# Side-chain changes in a minibinder for GrpE

The target is protein GrpE from the Parcubacteria group.

Target sequence: MPDEESIENEVIEEEGLVDKLKKLRENLKACEKEKGEYLAGWQRAKADFINARKDEEKARAEFVKFAAEKVLREMLAVADSLEIAGDKHIYAQLREILKRDGVEPIEARGAKFDPLYHEALEQVEVSEKEKDGAVLEELQKGYTIYNRVLRPSKVKVGHYEIQINE

Starting minibinder: GIEELKKYVREALSELKEELGEEYSPYIDAYEKYLELFFEIYEVLRKSGKGLSFEAFAKLVKKNLKEVIEELREMAQ

Backbone model:
């Protein structure tokens, strides 16, 4: 029969093993918590990087607009003189150069007025209801650059008003 | 003349690339593309006889260059 001292030693050894298991579980739990904190930190840093990259792309687009817009507007004012004078050959050369770099005229005549693309300088009374809000005449040609408005078309817009109350 | 203006602009932008570093080279390259467009438009307008004088064009380009350089320096800070 095992004596009390032998039984007591086995109990102490089991308690030592239980204590070691408890420490391992606590260490594992702490490790899992730390892993979760690093993962969350990494996900946050990734989101910040993506947002910063988007902001940089927007800044580059705004820079391109800033750099080109003022000079192109000045040169397009001279191009208006070519169009008015009817120098079709030279105007066609200009259109080809502009097209290569994404600068396109706005086709305003006959379109519905859109304040993003058109600037109404005059309203003209019309007798036809379907011409209400329509661009009747282009006074200055507008242009886009890569689908952004470089300058709006200056236009006359139709206005239909009911003229008779009986 | 026009070749002297192109040299002036090219040298100014080359110096700016060295000043601001590789991070801003794509912005400067994009601006150089638009300068090429400006020069092409000027040549067409000059041939028309109704266009911009060289002095007016050069002033426009130099003013624009100064503004672009200032903008890029501000972005780099």
């Amino acid at each position: 029969m095992p004596d009390e001292e032998s039984i007591e030693n086995e109990v102490i050894e089991e308690e030592g093993l239980v204590d070691k298991l408890k420490k391992l579980r606590e260490n594992l739990k702490a490790c899992e918590k730390e892993k979760g904190e690093y993962l969350a930190g990494w996900q946050r840093a990734k989101a910040d990087f993506i947002n910063a990259r988007k902001d940089e792309e927007k800044a580059r687009a705004e820079f391109v607009k800033f750099a080109a817009e003022k000079v192109l507007r000045e040169m397009l004012a001279v191009a208006d003189s070519l169009e008015i004078a009817g120098d079709k050959h030279i105007y066609a050369q200009l259109r080809e150069i502009l097209k290569r770099d994404g600068v396109e005229p706005i086709e305003a005549r006959g379109a519905k007025f859109d304040p993003l693309y058109h600037e109404a300088l005059e309203q003209v009374e019309v007798s036809e209801k379907e011409k209400d809000g329509a661009v009747l005449e282009e006074l200055q040609k507008g242009y886009t650059i890569y689908n952004r408005v470089l300058r709006p078309s200056k236009v006359k817009v139709g206005h239909y008003e009911i003229q008779i109350n009986e | 003349g026009i070749e002297e203006l192109k040299k002036y602009v090219r040298e100014a932008l080359s110096e700016l690339k060295e000043e601001l570093g590789e991070e801003y080279s794509p912005y400067i390259d994009a601006y150089e593309k638009y300068l090429e467009l400006f020069f092409e438009i000027y040549e067409v307008l000059r041939k028309s006889g109704k266009g911009l004088s060289f002095e007016a064009f050069a002033k426009l380009v130099k003013k624009n260059l100064k503004e672009v350089i200032e903008e890029l320096r501000e972005m780099a800070q």

Every structure here is a prediction, and all statements about binding are drawn from those models, not from measurements.

## Step 1: p.Tyr34Phe and p.Leu60Ile

Binder Tyr34 rests against target Val64, Ala68 and Ile145, and binder Leu60 against target Val71 and Glu74. What happens when one loses its hydroxyl and the other branches closer to the backbone?

Result: The modelled interface deteriorates, so the starting design stays. Phe34 no longer reaches Ile145, and Ile60 loses Val71. Either loss of packing could be responsible.

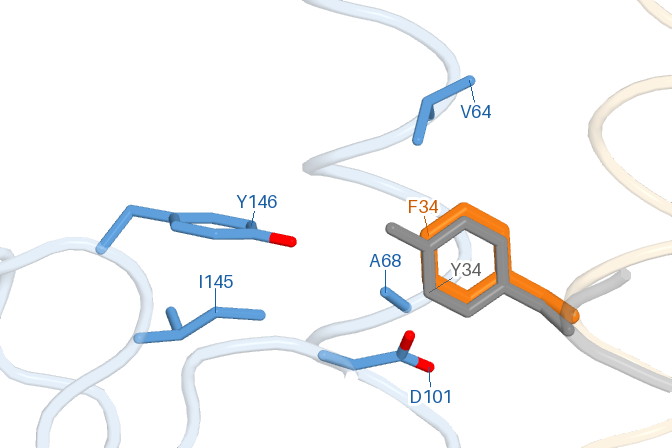
The binder's p.Tyr34Phe near target Val64, Ala68 and Ile145, with the old side chain gray, the new one orange and target residues blue. Throughout, dashed lines are the polar contacts of just the one model drawn; only those that persist from model to model count as bonds in the text.

## Step 2: p.Val44Leu and p.Glu71Tyr

Binder Val44 touches target Gln93 and Leu94, while binder Glu71 lies against target Phe63 and Phe66. Do larger side chains make a difference?

Result: The prediction is about level, and neither change is kept. Leu44 adds target Ile90, and Tyr71 meets the same phenylalanines. Both sites seem to have room, though filling it brings no clear gain.

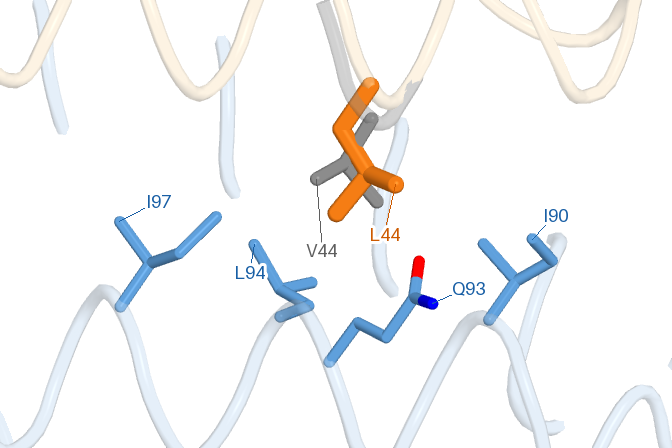
The binder's p.Val44Leu beside target Ile90, Gln93, Leu94 and Ile97.

## Step 3: p.Leu60Phe and p.Glu67Asp

Binder Leu60 contacts target Val71 and Glu74, and binder Glu67 forms a salt bridge with target Lys70. How do an aromatic ring and a shorter acid fare?

Result: The variant underperforms in silico and is set aside. It has no reliable modelled placement, so its contacts are unknown. The ring may crowd its site, or aspartate may fall short of the lysine.

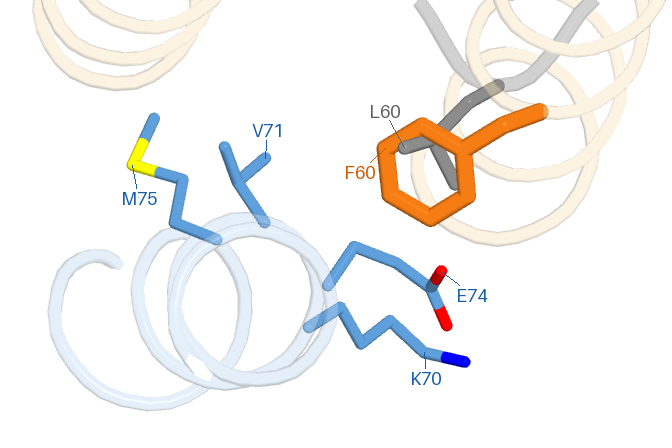
The binder's p.Leu60Phe with target Lys70, Val71, Glu74 and Met75.

## Step 4: p.Phe38Ile and p.Glu40Tyr

Binder Phe38 nestles among target Ala68, Val71, Leu72 and Met75. Binder Glu40 touches target Ile97 and pairs with Arg100, but also lies near the like-charged Asp101. What follows from moving the aromatic ring from 38 to 40?

Result: The pair comes out far behind in the prediction and is dropped. The model cannot settle on a binding arrangement. Shrinking a central hydrophobic residue and removing a salt bridge are both plausible causes.

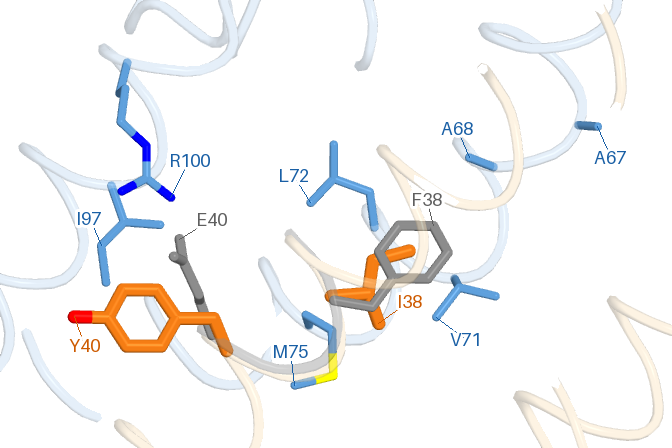
The binder's p.Phe38Ile and p.Glu40Tyr near target Val71, Leu72, Met75, Ile97 and Arg100.

## Step 5: p.Phe38Gln and p.Ile41Ala

Next to Phe38 on the binder's second helix, Ile41 contacts target Met75, Leu94 and Leu98. How does this hydrophobic patch respond to a polar amide at 38 and a methyl group at 41?

Result: Predicted binding is worse, and the starting design remains. No dependable complex emerges. Burying glutamine among nonpolar residues is probably costly, although this pair cannot separate that effect from the alanine's.

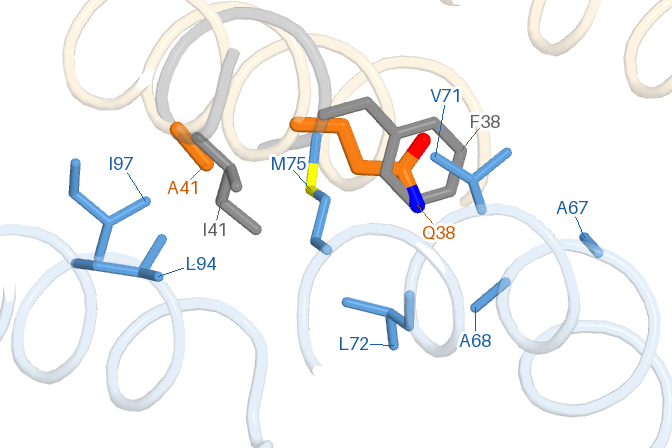
The binder's p.Phe38Gln and p.Ile41Ala facing target Val71, Leu72, Met75 and Leu94.

## Step 6: p.Glu67Gln and p.Glu71Ile

Binder Glu67 pairs with target Lys70, and binder Glu71 lies along target Phe63 and Phe66. What if both charges go?

Result: The variant roughly ties in silico and is not adopted. Gln67 only grazes Lys70, Ile71 trades Phe66 for target Val64, and binder Tyr34 gains a hydrogen bond to target Glu69. The salt bridge may be dispensable, or the new contacts may offset its loss.

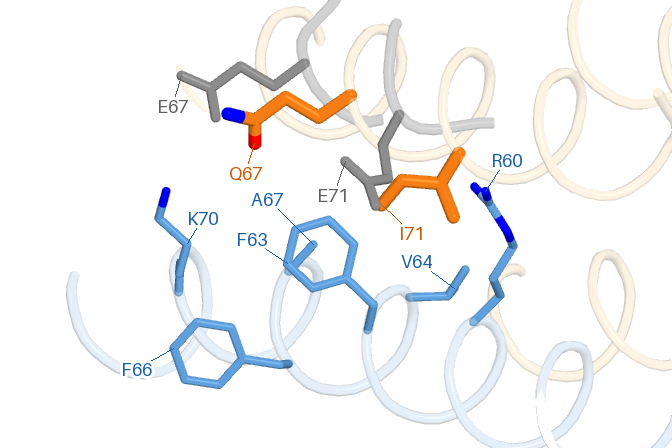
The binder's p.Glu67Gln and p.Glu71Ile near target Phe63, Val64, Phe66 and Lys70.

## Step 7: p.Tyr27Phe and p.Leu45Arg

Binder Tyr27 leans on target Glu56, Arg60 and Phe63, and binder Leu45 on target Val78. What comes of removing a hydroxyl from the first and putting a charge at the second?

Result: The design is predicted to bind far worse and is discarded. Its position on the target is uncertain. Arginine beside nonpolar Val78 is a likely problem, though the missing hydroxyl could also matter.

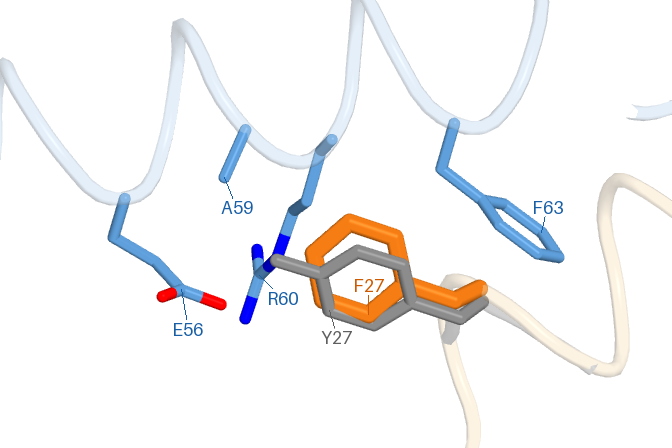
The binder's p.Tyr27Phe, laid onto the earlier design's pose, with target Glu56, Arg60 and Phe63.

## Step 8: p.Leu45Ile and p.Lys50Ile

Binder Leu45 contacts target Val78, and Lys50, in the loop after the second helix, touches target Ala85. How does isoleucine do at both positions?

Result: The modelled interface improves, making this the best design so far. Ile45 keeps Val78, while Ile50 lightly brushes target Val78, Ser81, Ala85 and Gly86. An uncharged loop residue may suit this surface, but such light contacts do little to explain the gain.

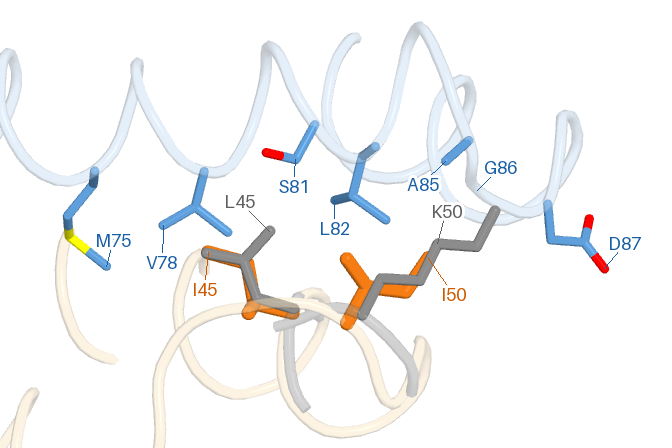
The binder's p.Leu45Ile and p.Lys50Ile near target Val78, Ser81, Ala85 and Gly86.

## Step 9: p.Tyr34Ala and p.Leu37Tyr

In the best design so far, binder Tyr34 touches target Ala68 and Leu72, and binder Leu37 touches target Leu72 and Asp101. What happens if the ring shifts one helical turn along?

Result: The variant underperforms in silico by a wide margin and is not kept. The model finds no trustworthy fit. Alanine may leave a hollow at 34 that a tyrosine at 37 cannot fill.

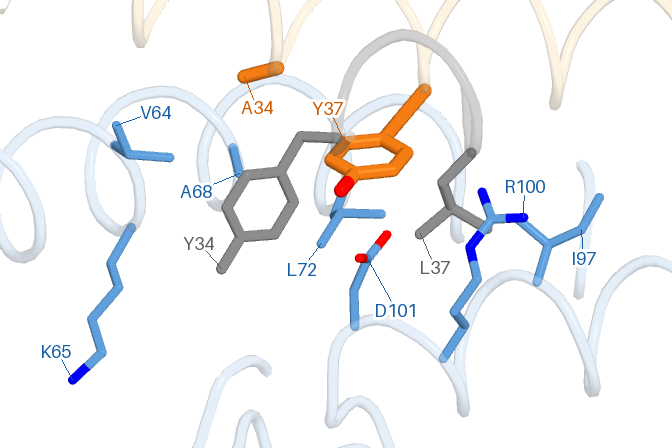
The binder's p.Tyr34Ala and p.Leu37Tyr with target Ala68, Leu72, Ile97 and Asp101.

## Step 10: p.Tyr31Met and p.Leu37Tyr

Binder Tyr31 now rests on target Val64, with binder Leu37 still against target Leu72 and Asp101. How does tyrosine at 37 fare alongside a flexible methionine at 31?

Result: This pair comes out behind in the prediction and is dropped. Met31 only skims target Ala67. Tyr37 hydrogen-bonds to the backbone of target Ile97 and Leu98 but leaves Leu72. Those bonds may not repay the packing lost at both sites.

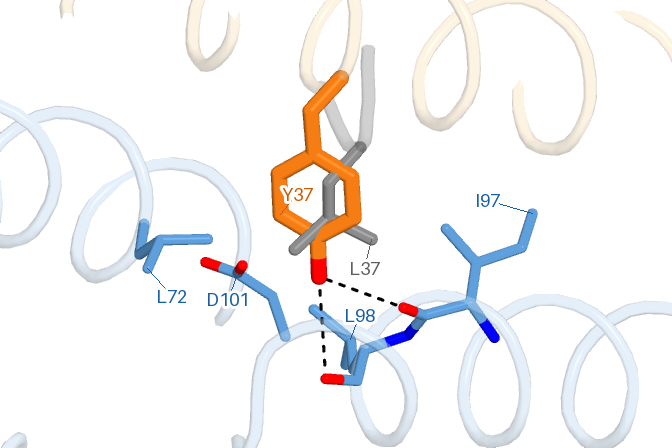
The binder's p.Leu37Tyr among target Leu72, Ile97, Leu98 and Asp101.

## Step 11: p.Tyr34Ile and p.Leu52Met

Binder Tyr34 contacts target Ala68 and Leu72, while the binder's loop residue Leu52 only grazes target Val78. What do a branched aliphatic residue at 34 and a longer chain at 52 bring?

Result: The variant outperforms in silico and becomes the best design so far, carrying both changes forward. Ile34 sits against target Val64 and Ala68, and Met52 brushes target Glu74, Met75 and Val78. Binder Tyr27 gains a hydrogen bond to target Glu56 and packing against Phe63, while binder Glu23 and Tyr24 release target Arg60. The helix may seat better, though neither change can be credited alone.

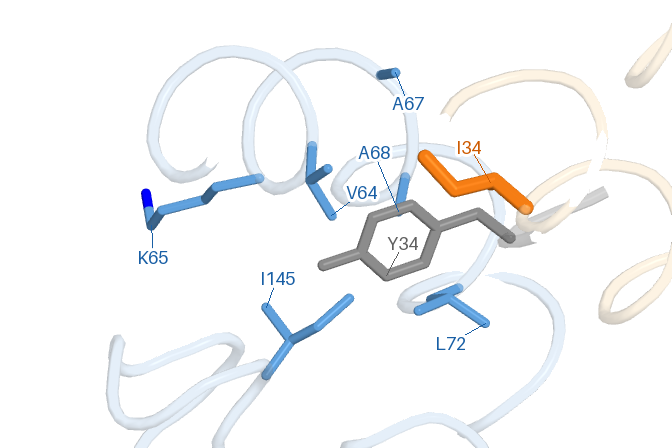
The binder's p.Tyr34Ile near target Val64, Ala68 and Leu72.

## Step 12: p.Pro26Ala and p.Leu72Ala

Binder Pro26 makes glancing contact with target Arg60, and binder Leu72, on the third helix, lies against target Phe63. Does alanine at both sites matter?

Result: The modelled interface deteriorates, and the changes are left behind. Each alanine keeps its predecessor's partner, and Phe63 loses binder Tyr31 but gains binder Glu71 and Met75. These contacts offer no clear explanation.

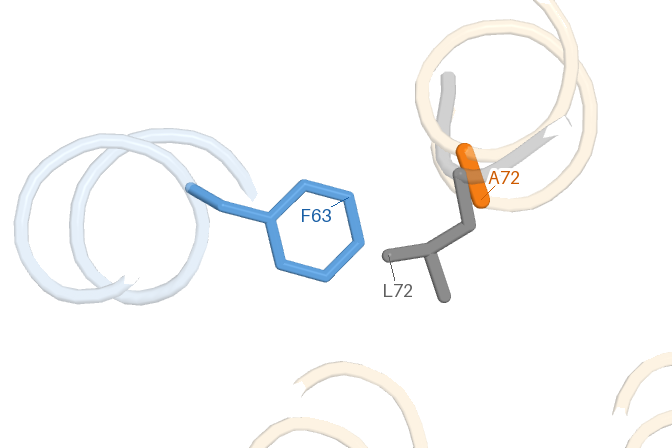
The binder's p.Leu72Ala beside target Phe63.

## Step 13: p.Leu37His and p.Glu71Tyr

Binder Leu37 now spans target Leu72, Ile97 and Asp101, and binder Glu71 touches target Phe66. What do rings capable of hydrogen bonding do here?

Result: The design is predicted to bind worse and is not retained. His37 hydrogen-bonds to Asp101 but loses Leu72 and Ile97, while Tyr71 adds target Phe63. Since Tyr71 was part of a neutral pair in step 2, lost hydrophobic packing at 37 is the likelier cause.

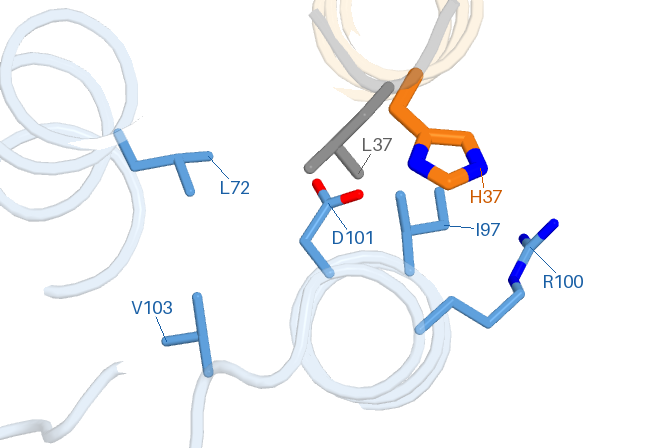
The binder's p.Leu37His with target Leu72, Ile97 and Asp101.

## Step 14: p.Ile50Leu and p.Met52Arg

In the binder's loop, Ile50 now rests on target Leu82, and Met52 skims target Glu74, Met75 and Val78. How do an isomer at 50 and a positive charge at 52 compare?

Result: They come out behind in the prediction, so the loop stays as it is. Leu50 adds target Ser81 and Arg52 forms a salt bridge with Glu74, but binder Tyr27 loses its hydrogen bond to target Glu56. The local gains do not explain the outcome; the binder may shift at a cost elsewhere.

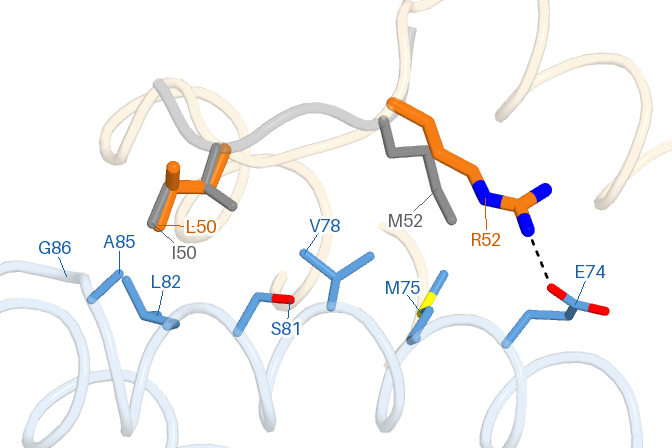
The binder's p.Ile50Leu and p.Met52Arg near target Glu74, Ser81 and Leu82.

## Step 15: p.Ile41Ala and p.Leu65Ala

Binder Ile41 contacts target Met75, Leu94 and Leu98, whereas binder Leu65 has no consistent target partner. What happens when both shrink to alanine?

Result: The modelled interface improves, and this becomes the best design so far. Ala41 keeps only Met75, and Ala65 stays out of contact. Binder Phe38 loses Met75, but binder Leu37 gains target Leu98, Val44 gains target Ile97, and Met52 settles against target Glu74. Less bulk at 41 may let its neighbours approach, though Ala65 could contribute indirectly. This also points to Gln38 as the likelier liability in step 5.

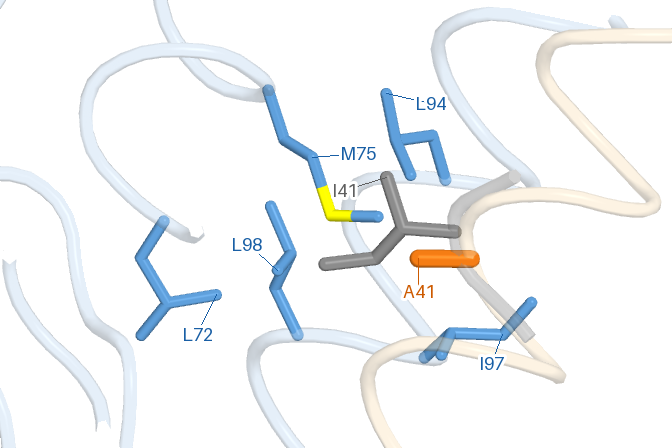
The binder's p.Ile41Ala facing target Met75, Leu94 and Leu98.

## Step 16: p.Ile50Thr and p.Leu72Tyr

Binder Ile50 lies against target Leu82, and binder Leu72 against target Phe63. How does each site respond to a side chain bearing a hydroxyl?

Result: Predicted binding is far worse, and neither change is kept. Thr50 has no lasting target contact. Tyr72 holds Phe63, but binder Tyr27 loses it, and binder Lys63 comes near the like-charged target Lys70. A lost hydrophobic loop contact and crowding around Phe63 may both contribute.

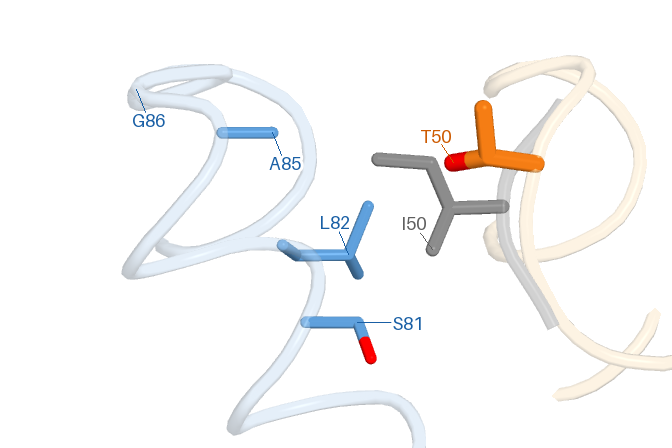
The binder's p.Ile50Thr near target Ser81, Leu82, Ala85 and Gly86.

## Step 17: p.Ala41Glu and p.Ile45Ala

Binder Ala41 touches target Met75, and binder Ile45 now contacts target Met75, Val78 and Leu94. What follows from an acid at 41 and a smaller residue at 45?

Result: The variant falls far behind in the prediction and is dropped. Glu41 reaches target Met75, Leu94 and Leu98, while Ala45 merely brushes Val78. A carboxylate in these nonpolar surroundings probably pays heavily for shedding water, and alanine likely leaves a gap.

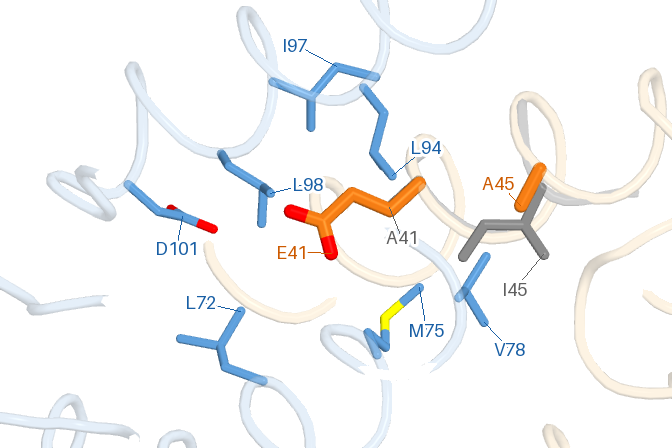
The binder's p.Ala41Glu and p.Ile45Ala among target Met75, Val78, Leu94 and Leu98.

## The overall best design

The design from step 15 is predicted to bind far better than the start, with a confidently modelled interface. It carries p.Tyr34Ile, p.Ile41Ala, p.Leu45Ile, p.Lys50Ile, p.Leu52Met and p.Leu65Ala.

Final sequence: GIEELKKYVREALSELKEELGEEYSPYIDAYEKILELFFEAYEVIRKSGIGMSFEAFAKLVKKNAKEVIEELREMAQ

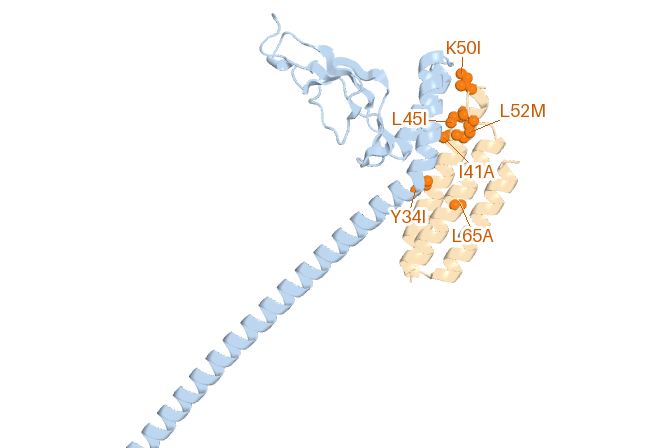
The whole final complex, with the target pale blue, the binder pale orange and the side chains that differ from the start as orange spheres.

## What this target wants from a binder

The predictions favor a well-fitted hydrophobic face against the target's helices, though paired changes leave each position's preference tentative. At the centre, they favor binder Ile34 against target Val64 and Ala68, Leu37 against target Leu72, Ile97 and Leu98, and Phe38 against target Ala68, Val71 and Leu72. A small Ala41 faces target Met75, followed by a bulkier Ile45 over target Met75, Val78 and Leu94.

In the binder's loop, the models favor nonpolar Ile50 on target Leu82, together with Met52. Binder Leu60 covers target Val71, while binder Tyr27, Tyr31, Val68 and Leu72 surround target Phe63. Salt bridges join binder Glu40 to target Arg100 and binder Glu67 to target Lys70, although the latter appears replaceable. Binder positions 44 and 71 seem tolerant of other side chains.

The predictions disfavor polar or charged residues at binder positions 38, 41 and 45, polar rings at 37, and alanine at 34 or 45. They also warn against giving up hydrophobic packing for a hydrogen bond, or assuming that an added salt bridge makes a better design.